# An antibody Fv against a Eubacteriales carrier domain-containing protein

The target is a carrier domain-containing protein from Eubacteriales.

Target sequence: MKEITKEEILEIVNSVQGVEVTINQCDDNLLELGLDSIKFIQIIVSLEETFECEIPDEKLLLTEMNSISKMLEVIQLAVSESNKSTFESSDI

Starting Fv: VH: EVQLQQSGAELVKPGSSVKISCKTSGDSFKFGFMNWVKQSHGKSLEWIGNIFPGNGNTRYNQKFKGKATLTVDKSSSTAYIQLNSLTSEDSAVYYCARAARPFSLDYGFAIDYWGQGTTLTVSS VL: DIVMTQSPASLSASVGDTVTITCRASEFIDNYLTWYQQKQGGSPQLLVYAASNLGDAVPSRFSGSGSGTQFSLKINRLQPEDFGTYYCQHSSNVLFAFGGGTKLEIK

This is the structural model for those sequences.
Amino acid sequence: MKEITKEEILEIVNSVQGVEVTINQCDDNLLELGLDSIKFIQIIVSLEETFECEIPDEKLLLTEMNSISKMLEVIQLAVSESNKSTFESSDI
Amino acid sequence: EVQLQQSGAELVKPGSSVKISCKTSGDSFKFGFMNWVKQSHGKSLEWIGNIFPGNGNTRYNQKFKGKATLTVDKSSSTAYIQLNSLTSEDSAVYYCARAARPFSLDYGFAIDYWGQGTTLTVSS
Amino acid sequence: DIVMTQSPASLSASVGDTVTITCRASEFIDNYLTWYQQKQGGSPQLLVYAASNLGDAVPSRFSGSGSGTQFSLKINRLQPEDFGTYYCQHSSNVLFAFGGGTKLEIK
């Protein structure tokens, strides 16, 4: 599996209107940079759409996803679970 | 290895619309903001806006809101700019351009790949 | 919005000269400053990224310097193929801005 990068997460986050996170801020707390709940939801939708994955409900918390680095960890897991479902859909 | 191929020159009447295409080959289309840049004859480069192909989200320079609409078609790896209500002021070369890819973002968001440009002429 | 101010707007020089072009950002952009060269009839091409790193196949007679808000591009031993227009651009976020350009003409 291709490994997802912080740069890929950063690009998706910056695709959301009103969100501007620089490359040096990947570990910064996004709440302190002005992220609100509306922007958080828009980021989640953008991540799921771009990676074609579904983030588990228990990870949809600002405490779990308040930095680019934390989003990376959650997305890597979510993509891994999506690929597991694909492999279980085998031809017989 | 990324290549951007734009559609050909356009000669159009005032008040009409035009759609310029930019096809990406050689790497992932989903990542790397696709930027659009205007250059009037003998003038500087103006940033129009960008689109993130992975989700279709757009940003516009305020000057071009209402003038330009950016879209993508992921199945064909093609980005588009539509320009509306054309006047002679819209006559220019239009470039698509993508940010540097991908082994390092130490570049920041630098643009590394440019299309060949599409000349738009709006005349009566 | 970050405004890029580039000078001079035009410059006449002879082959063999050394020239310097400057660019100022209205806000701190660290070293996220990019230089482009545009030859007549062509698309812009990357010369320098992150203020001082040369792009692929760019001759060593080109050099970039600066950080924060003040940047320069220097061309040593100017060659005939170096004539054209040079642009700076901040690359610190996704809200791009270009400098006004410097047209480098043969004297």

Nothing here is measured in the lab: the structures and the outcomes are both computer predictions.

## CDR-H2 and its neighbours

Step 1 combines H:N55D, H:R59M and H:G108F. (H: and L: mark the antibody's heavy and light chains, each numbered sequentially; unprefixed residues are the target's.) H:Asn55 hydrogen-bonds to Ser15 and Ser46, and H:Gly108 grazes Ile23. H:Arg59 bonds to the backbone of Asn14, Val16 and Val19 and forms a salt bridge with Glu20. Predicted affinity is lower, so the starting design remains the current lead. The variant cannot be placed reliably, but methionine cannot replace arginine's polar contacts, and aspartate brings negative charge to an acidic target.

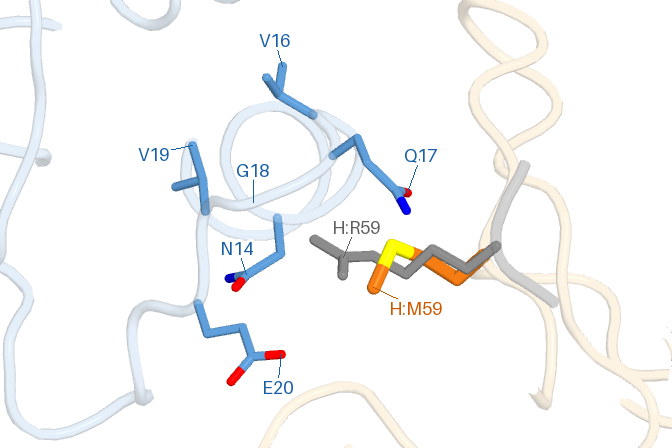
H:R59M overlaid on the earlier pose near Asn14, Val16, Val19 and Glu20, with the old side chain gray, the new one orange and target residues blue. These views use one predicted model apiece and draw its polar contacts as dashes; only those that persist from model to model count as bonds in the text.

Step 2 makes H:T58S, H:R59Q and L:Y32W. H:Thr58 brushes Gln17, H:Arg59 holds the backbone and Glu20 as before, and L:Tyr32 rests against Ile23. Predicted affinity is essentially unchanged, and the current lead stays. H:Gln59 keeps only the bond to the Asn14 backbone, while the serine and tryptophan find no lasting partner. The lost contacts seem dispensable, unless opposing effects cancel.

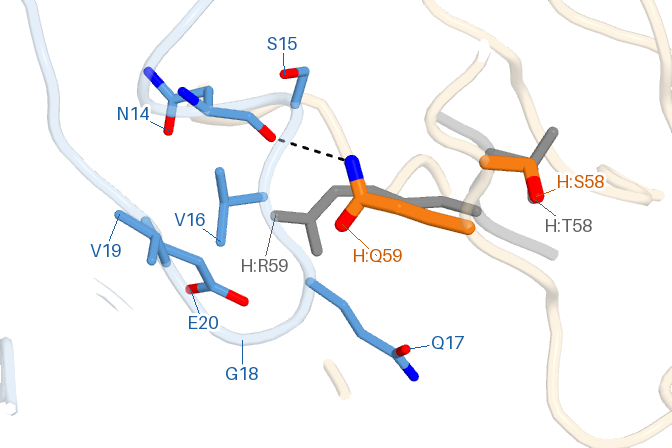
H:R59Q and H:T58S beside Asn14, Val16, Gln17 and Glu20.

Step 3 brings H:N57Y, L:D30G and L:L95A. H:Asn57 sits against Ser15, bonding to its backbone and side chain and to Ser46. L:Asp30 skims Asn24, and L:Leu95 leans on Glu20. The result is a much lower predicted affinity, with no dependable pose. Tyrosine probably cannot reproduce the small amide's close hydrogen bonding, though the light-chain substitutions may contribute.

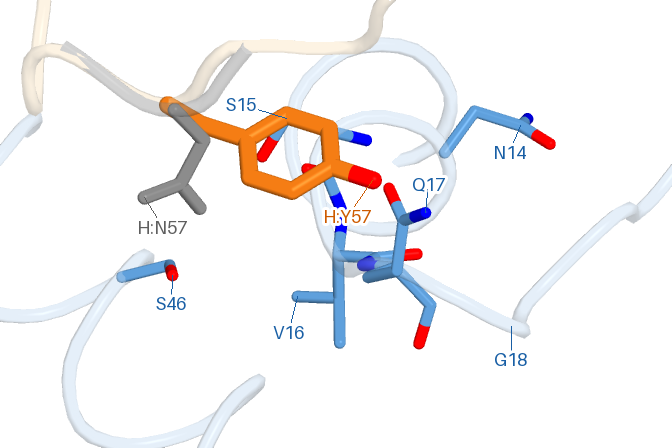
H:N57Y overlaid on the earlier pose near Ser15, Val16 and Ser46.

Step 4 tries H:F31I, H:N55R and H:R59H. H:Phe31, in CDR-H1, nestles among the helical residues Glu8, Ile12, Thr50 and Phe51. H:Asn55 bonds to Ser15 and Ser46, and H:Arg59 reaches the loop that follows Ser15. Predicted affinity is far lower, and the binding mode is uncertain. Isoleucine may underfill the ring's site, or arginine may crowd the serines.

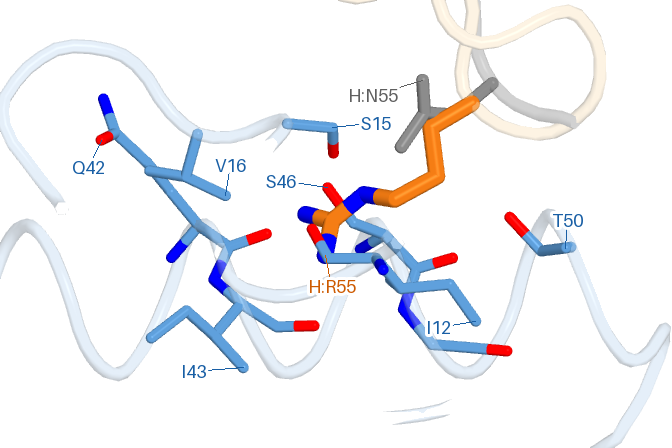
H:N55R overlaid on the earlier pose near Ile12, Ser15, Ser46 and Thr50.

## The Glu11 helix and the Glu20 loop

Step 5 introduces H:R101Y, H:F109Y and L:N93Y. In CDR-H3, H:Arg101 only grazes Glu11 and H:Phe109 lies against Leu10; in CDR-L3, L:Asn93 has no stable contact. Predicted affinity is higher, and this variant becomes the current lead. H:Tyr101 lies against Glu8 and bonds to it and Lys2, H:Tyr109 bonds to Glu11, and L:Tyr93 meets Asn14. Glu20 loses its salt bridge with H:Arg59 and its contact with L:Leu95. Tyrosine plausibly suits this polar helix by offering both a broad ring and a hydroxyl, but no single substitution can take the credit.

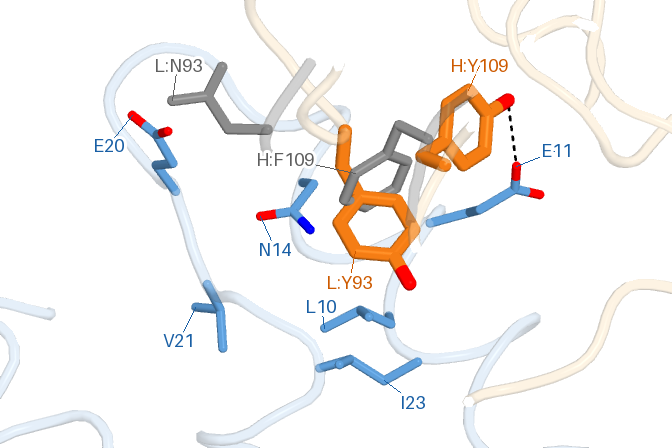
H:F109Y and L:N93Y near Leu10, Glu11 and Asn14.

Step 6 consists of H:R59D, H:Y101L and L:V94L. H:Arg59 still bonds to the backbone of Asn14, Val16 and Val19, H:Tyr101 engages Lys2 and Glu8, and L:Val94 now touches Glu20. This gives a much lower predicted affinity and no trustworthy placement. Aspartate cannot donate hydrogen bonds to backbone carbonyls and may repel Glu20, while leucine lacks the tyrosine's hydroxyl.

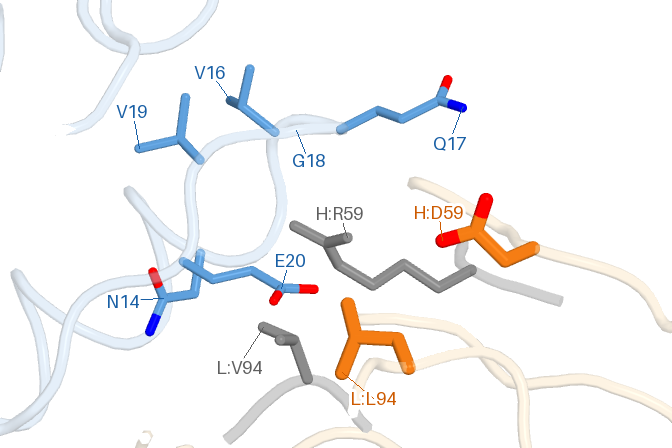
H:R59D and L:V94L near Asn14, Val16, Val19 and Glu20.

In step 7 the substitutions are H:F31I, H:R59K and L:Y93N. These replace the ring beside Ile12 and Phe51, the arginine on the loop backbone and the tyrosine against Asn14. Predicted affinity is sharply lower, and the complex is poorly defined. Keeping a positive charge at H:59 is not enough here. H:F31I has now appeared in two large losses, which makes it a suspect without isolating it.

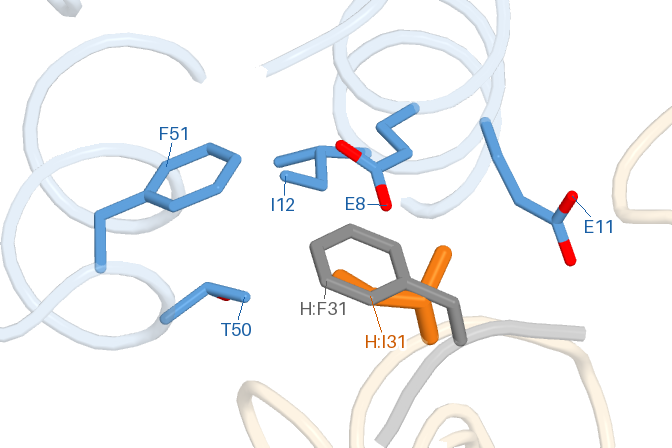
H:F31I among Glu8, Ile12, Thr50 and Phe51.

Step 8 joins H:G54Y, H:R59T and L:V94Y. H:Gly54 lightly touches Glu49 and Thr50, H:Arg59 bonds to the loop backbone, and L:Val94 sits against Glu20. Affinity is predicted to be far lower. With no reliable pose, I can only suggest that the tyrosines need more room than these sites offer, or that threonine is too short to reach the backbone.

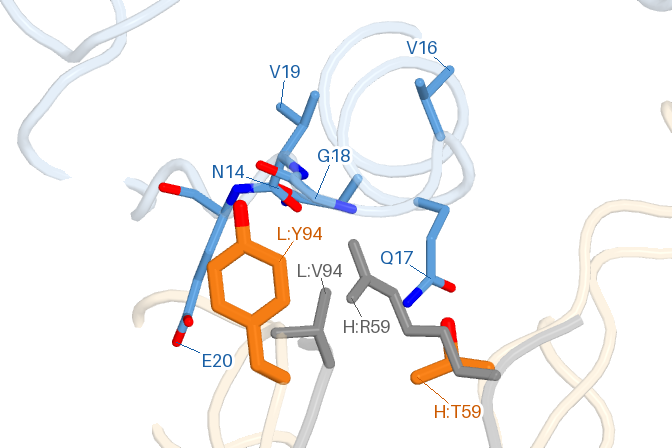
H:R59T and L:V94Y overlaid on the earlier pose near Asn14, Val19 and Glu20.

Step 9 is L:V94P alone, replacing the valine next to Glu20. Predicted affinity is much lower. The proline contacts Asn14 instead, while H:Asn57 loses a hydrogen bond to Ser15 and H:Tyr109 loses its bond to Glu11. Proline restricts the backbone and has no amide hydrogen, so it may reshape CDR-L3 and shift the heavy chain's fit as well.

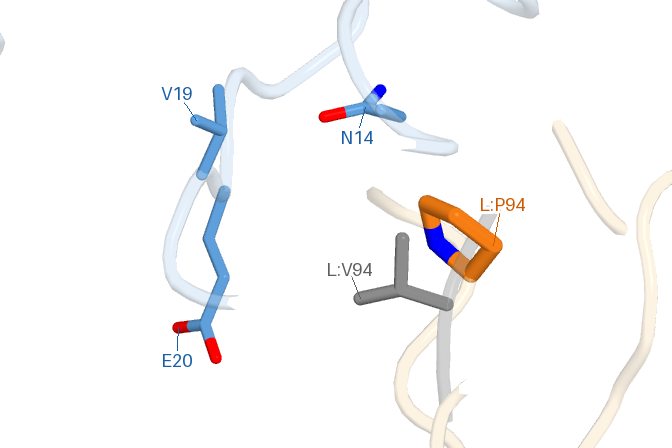
L:V94P beside Asn14, Val19 and Glu20.

Step 10 makes H:F31W, H:G32T and H:Y109L. H:Phe31 occupies the site around Ile12 and Phe51, and Glu11 accepts hydrogen bonds from the H:Gly32 backbone and from H:Tyr109. Here predicted affinity is far lower, with no clear docking arrangement. Tryptophan may be too large, and a branched residue in place of glycine could disturb the backbone's approach to Glu11.

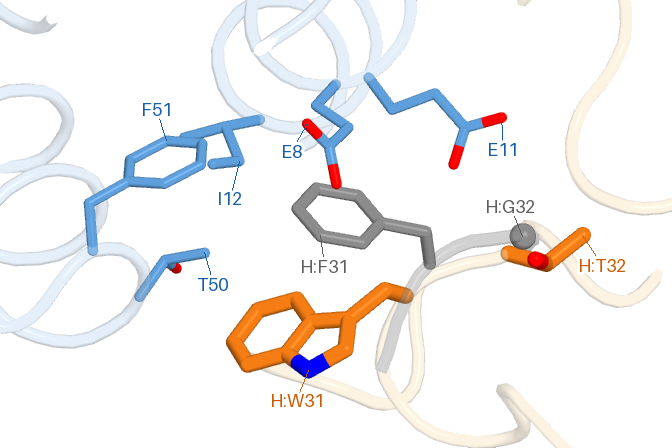
H:F31W and H:G32T near Glu11, Ile12, Thr50 and Phe51.

Step 11 tests H:G32D, H:L105Y and L:V94R. H:Gly32 bonds to Glu11 through its backbone, H:Leu105 lies at the Glu7 end of that helix, and L:Val94 touches Glu20. Predicted affinity is much lower, and the pose is unresolved. Aspartate would put a negative charge beside Glu11, a plausible cost. Any attraction between the new arginine and Glu20 fails to offset the damage.

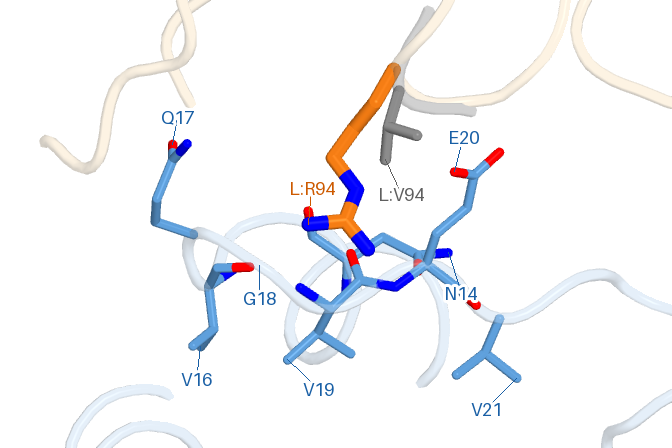
L:V94R overlaid on the earlier pose near Asn14, Val19 and Glu20.

Step 12 applies H:R59Q by itself, replacing the arginine bonded to the backbone of Asn14, Val16 and Val19. Predicted affinity is higher, making this the current lead. Glutamine retains only the Asn14 bond. L:Tyr93 moves from Asn14 to Thr22 and bonds to the Ile23 backbone, while H:Asn55 lets go of Ser46. With the salt bridge already gone, a shorter, neutral donor may let the light chain settle better against the loop. The same substitution brought no net gain in step 2, where L:Tyr93 was absent and two other changes came with it.

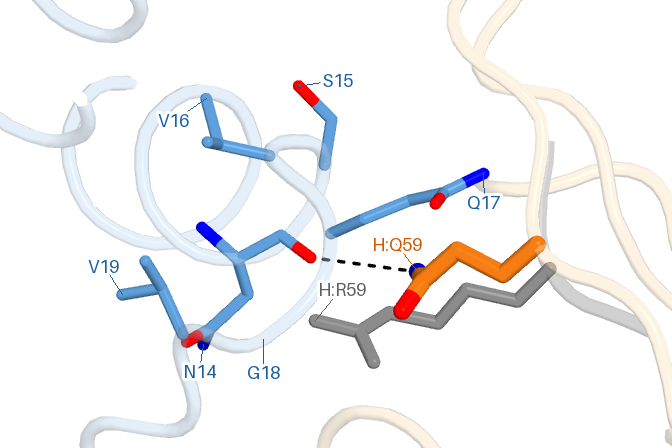
H:R59Q beside Asn14, Val16 and Val19.

## The helix face from Glu7 to Ser15

Step 13 groups H:F52P, H:F103L and H:L105V. H:Phe52 covers Glu11, Ile12 and Ser15, H:Phe103 lies against Glu7 and Glu11, and H:Leu105 against Glu7 and Leu10. The variant has a far lower predicted affinity and no credible pose. Every substitution shrinks a side chain lying on the helix, so lost packing is a likely cause, and proline may also distort CDR-H2.

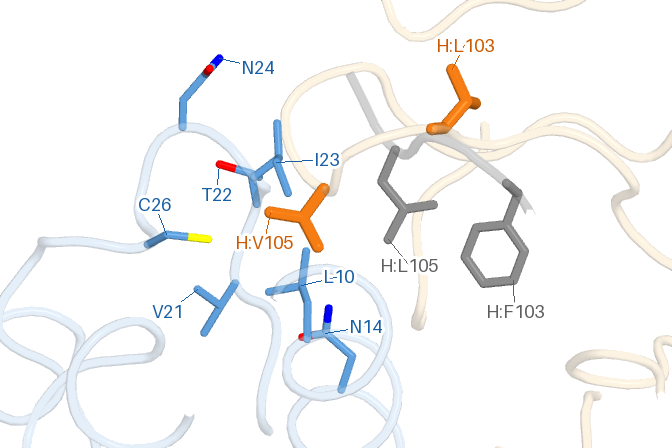
H:L105V and H:F103L overlaid on the earlier pose near Leu10, Asn14 and Ile23.

Step 14 combines H:F52P with H:L105H and L:Y93W. H:Phe52 and H:Leu105 have the helix contacts just described, and L:Tyr93 touches Leu10, Thr22 and Ile23 and bonds to the Ile23 backbone. Predicted affinity is again much lower, and the placement is unreliable. The proline shared with step 13 is suspect, but histidine is also a polar partner for Leu10, and tryptophan has no hydroxyl.

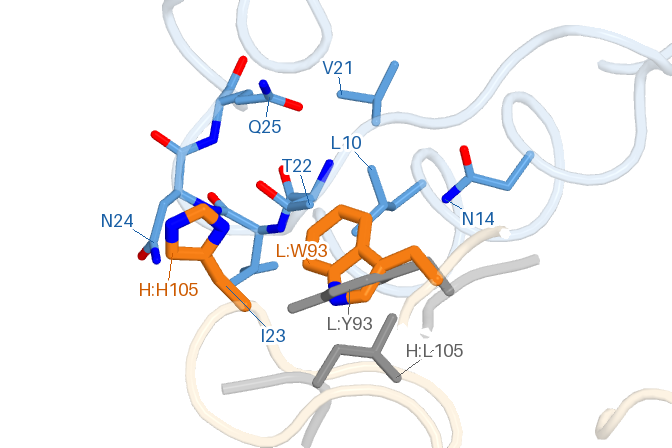
L:Y93W and H:L105H overlaid on the earlier pose near Leu10, Thr22 and Ile23.

Step 15 makes H:D106Y, H:Y109N and L:S92L. H:Asp106 sits close to the like-charged Glu7, H:Tyr109 touches and bonds to Glu11, and L:Ser92 brushes Glu20. Predicted affinity is higher, and all three substitutions pass into the current lead. H:Tyr106 bonds to Glu7 and lies against it and Ile23, whereas H:Asn109 has no lasting contact and L:Leu92 only skims Thr22. Elsewhere, H:Phe33 gains contact with Asn14 and H:Phe103 leaves Glu11. H:Tyr101 trades its earlier hydrogen bonds for one to the Glu8 backbone and settles against Glu7. Turning repulsion at Glu7 into a hydrogen bond is the likeliest explanation, though it is not tested alone.

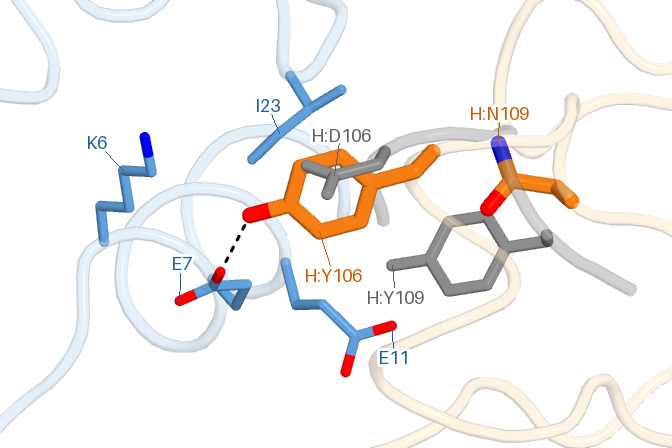
H:D106Y and H:Y109N near Glu7, Glu11 and Ile23.

Step 16 is the single substitution H:F52Y, at the ring covering Glu11, Ile12 and Ser15. Predicted affinity is far lower. The tyrosine keeps those contacts and adds a hydrogen bond to Glu11; H:Lys30 gains a salt bridge with Glu52, and H:Asn55 gains contacts with Ser46 and Thr50. However, packing is lost between H:Phe31 and Ile12, H:Phe33 and Asn14, and H:Tyr101 and Glu7. Accommodating the hydroxyl may push the neighbouring rings out of place, although the contacts do not fully explain so large a loss.

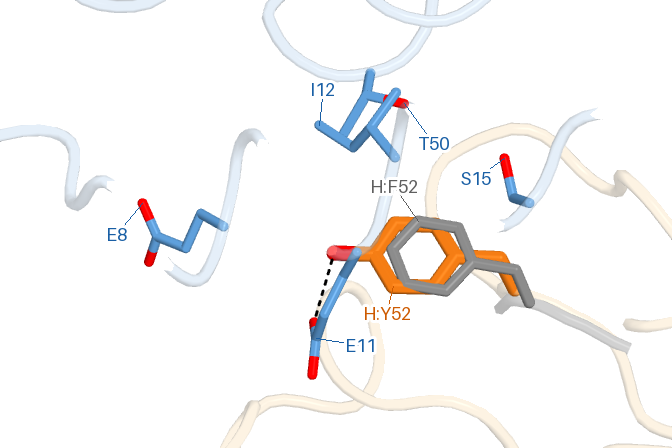
H:F52Y beside Glu11, Ile12 and Ser15.

Step 17 brings H:F31Y, H:G32Y and H:N55V. H:Phe31 sits among Glu8, Ile12, Thr50 and Phe51, the H:Gly32 backbone bonds to Glu11, and H:Asn55 bonds to Ser15. Predicted affinity is much lower, without a convincing pose. The tyrosines may crowd the close approach of CDR-H1, and valine's side chain cannot hydrogen-bond to serine.

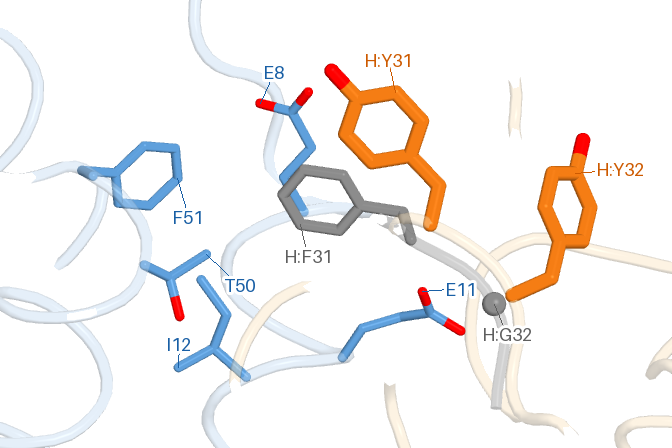
H:F31Y and H:G32Y overlaid on the earlier pose near Glu11, Ile12, Thr50 and Phe51.

## The whole interface

The best design comes from step 15 and differs from the start by H:R59Q, H:R101Y, H:D106Y, H:F109N, L:S92L and L:N93Y. Its predicted affinity is far higher than the starting design's, and its interface is modelled with confidence.

Final Fv: VH: EVQLQQSGAELVKPGSSVKISCKTSGDSFKFGFMNWVKQSHGKSLEWIGNIFPGNGNTQYNQKFKGKATLTVDKSSSTAYIQLNSLTSEDSAVYYCARAAYPFSLYYGNAIDYWGQGTTLTVSS VL: DIVMTQSPASLSASVGDTVTITCRASEFIDNYLTWYQQKQGGSPQLLVYAASNLGDAVPSRFSGSGSGTQFSLKINRLQPEDFGTYYCQHSLYVLFAFGGGTKLEIK

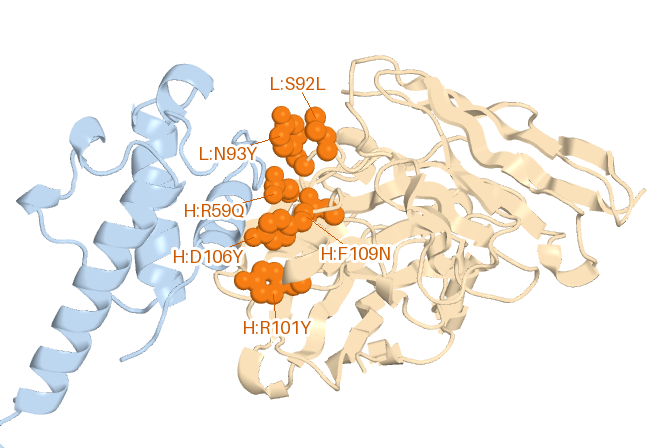
The final complex, with the target pale blue, the antibody pale orange and the side chains that differ from the start as orange spheres.

The predictions favor a binder that covers the helix from Glu7 to Ser15 with rings and neutral hydrogen-bond donors. H:Phe31, H:Phe33 and H:Phe52 supply the packing around Glu11, Ile12 and Asn14, with H:Phe31 extending to Thr50 and Phe51. H:Lys30 also holds Thr50, and H:Gly32 offers its backbone to Glu11. Small amides at H:55 and H:57 suit Ser15 and Ser46, and glutamine at H:59 suits the Asn14 backbone. Around Glu7, Glu8 and Leu10, the favored set is tyrosine at H:101 and H:106, with H:Pro102 and H:Leu105. On the light chain, L:Tyr93 covers the loop from Glu20 to Thr22, and L:Val94 rests against Asn14.

The clearest things to avoid are tyrosine at H:52 and proline at L:94, each of which alone makes predicted affinity much lower. Combined substitutions argue more tentatively against acidic residues facing the target's glutamates, any side chain at H:32, and replacements for H:Phe31, H:Leu105 or the CDR-H2 asparagines. An extra hydrogen bond or salt bridge appears worthwhile only when the surrounding packing survives.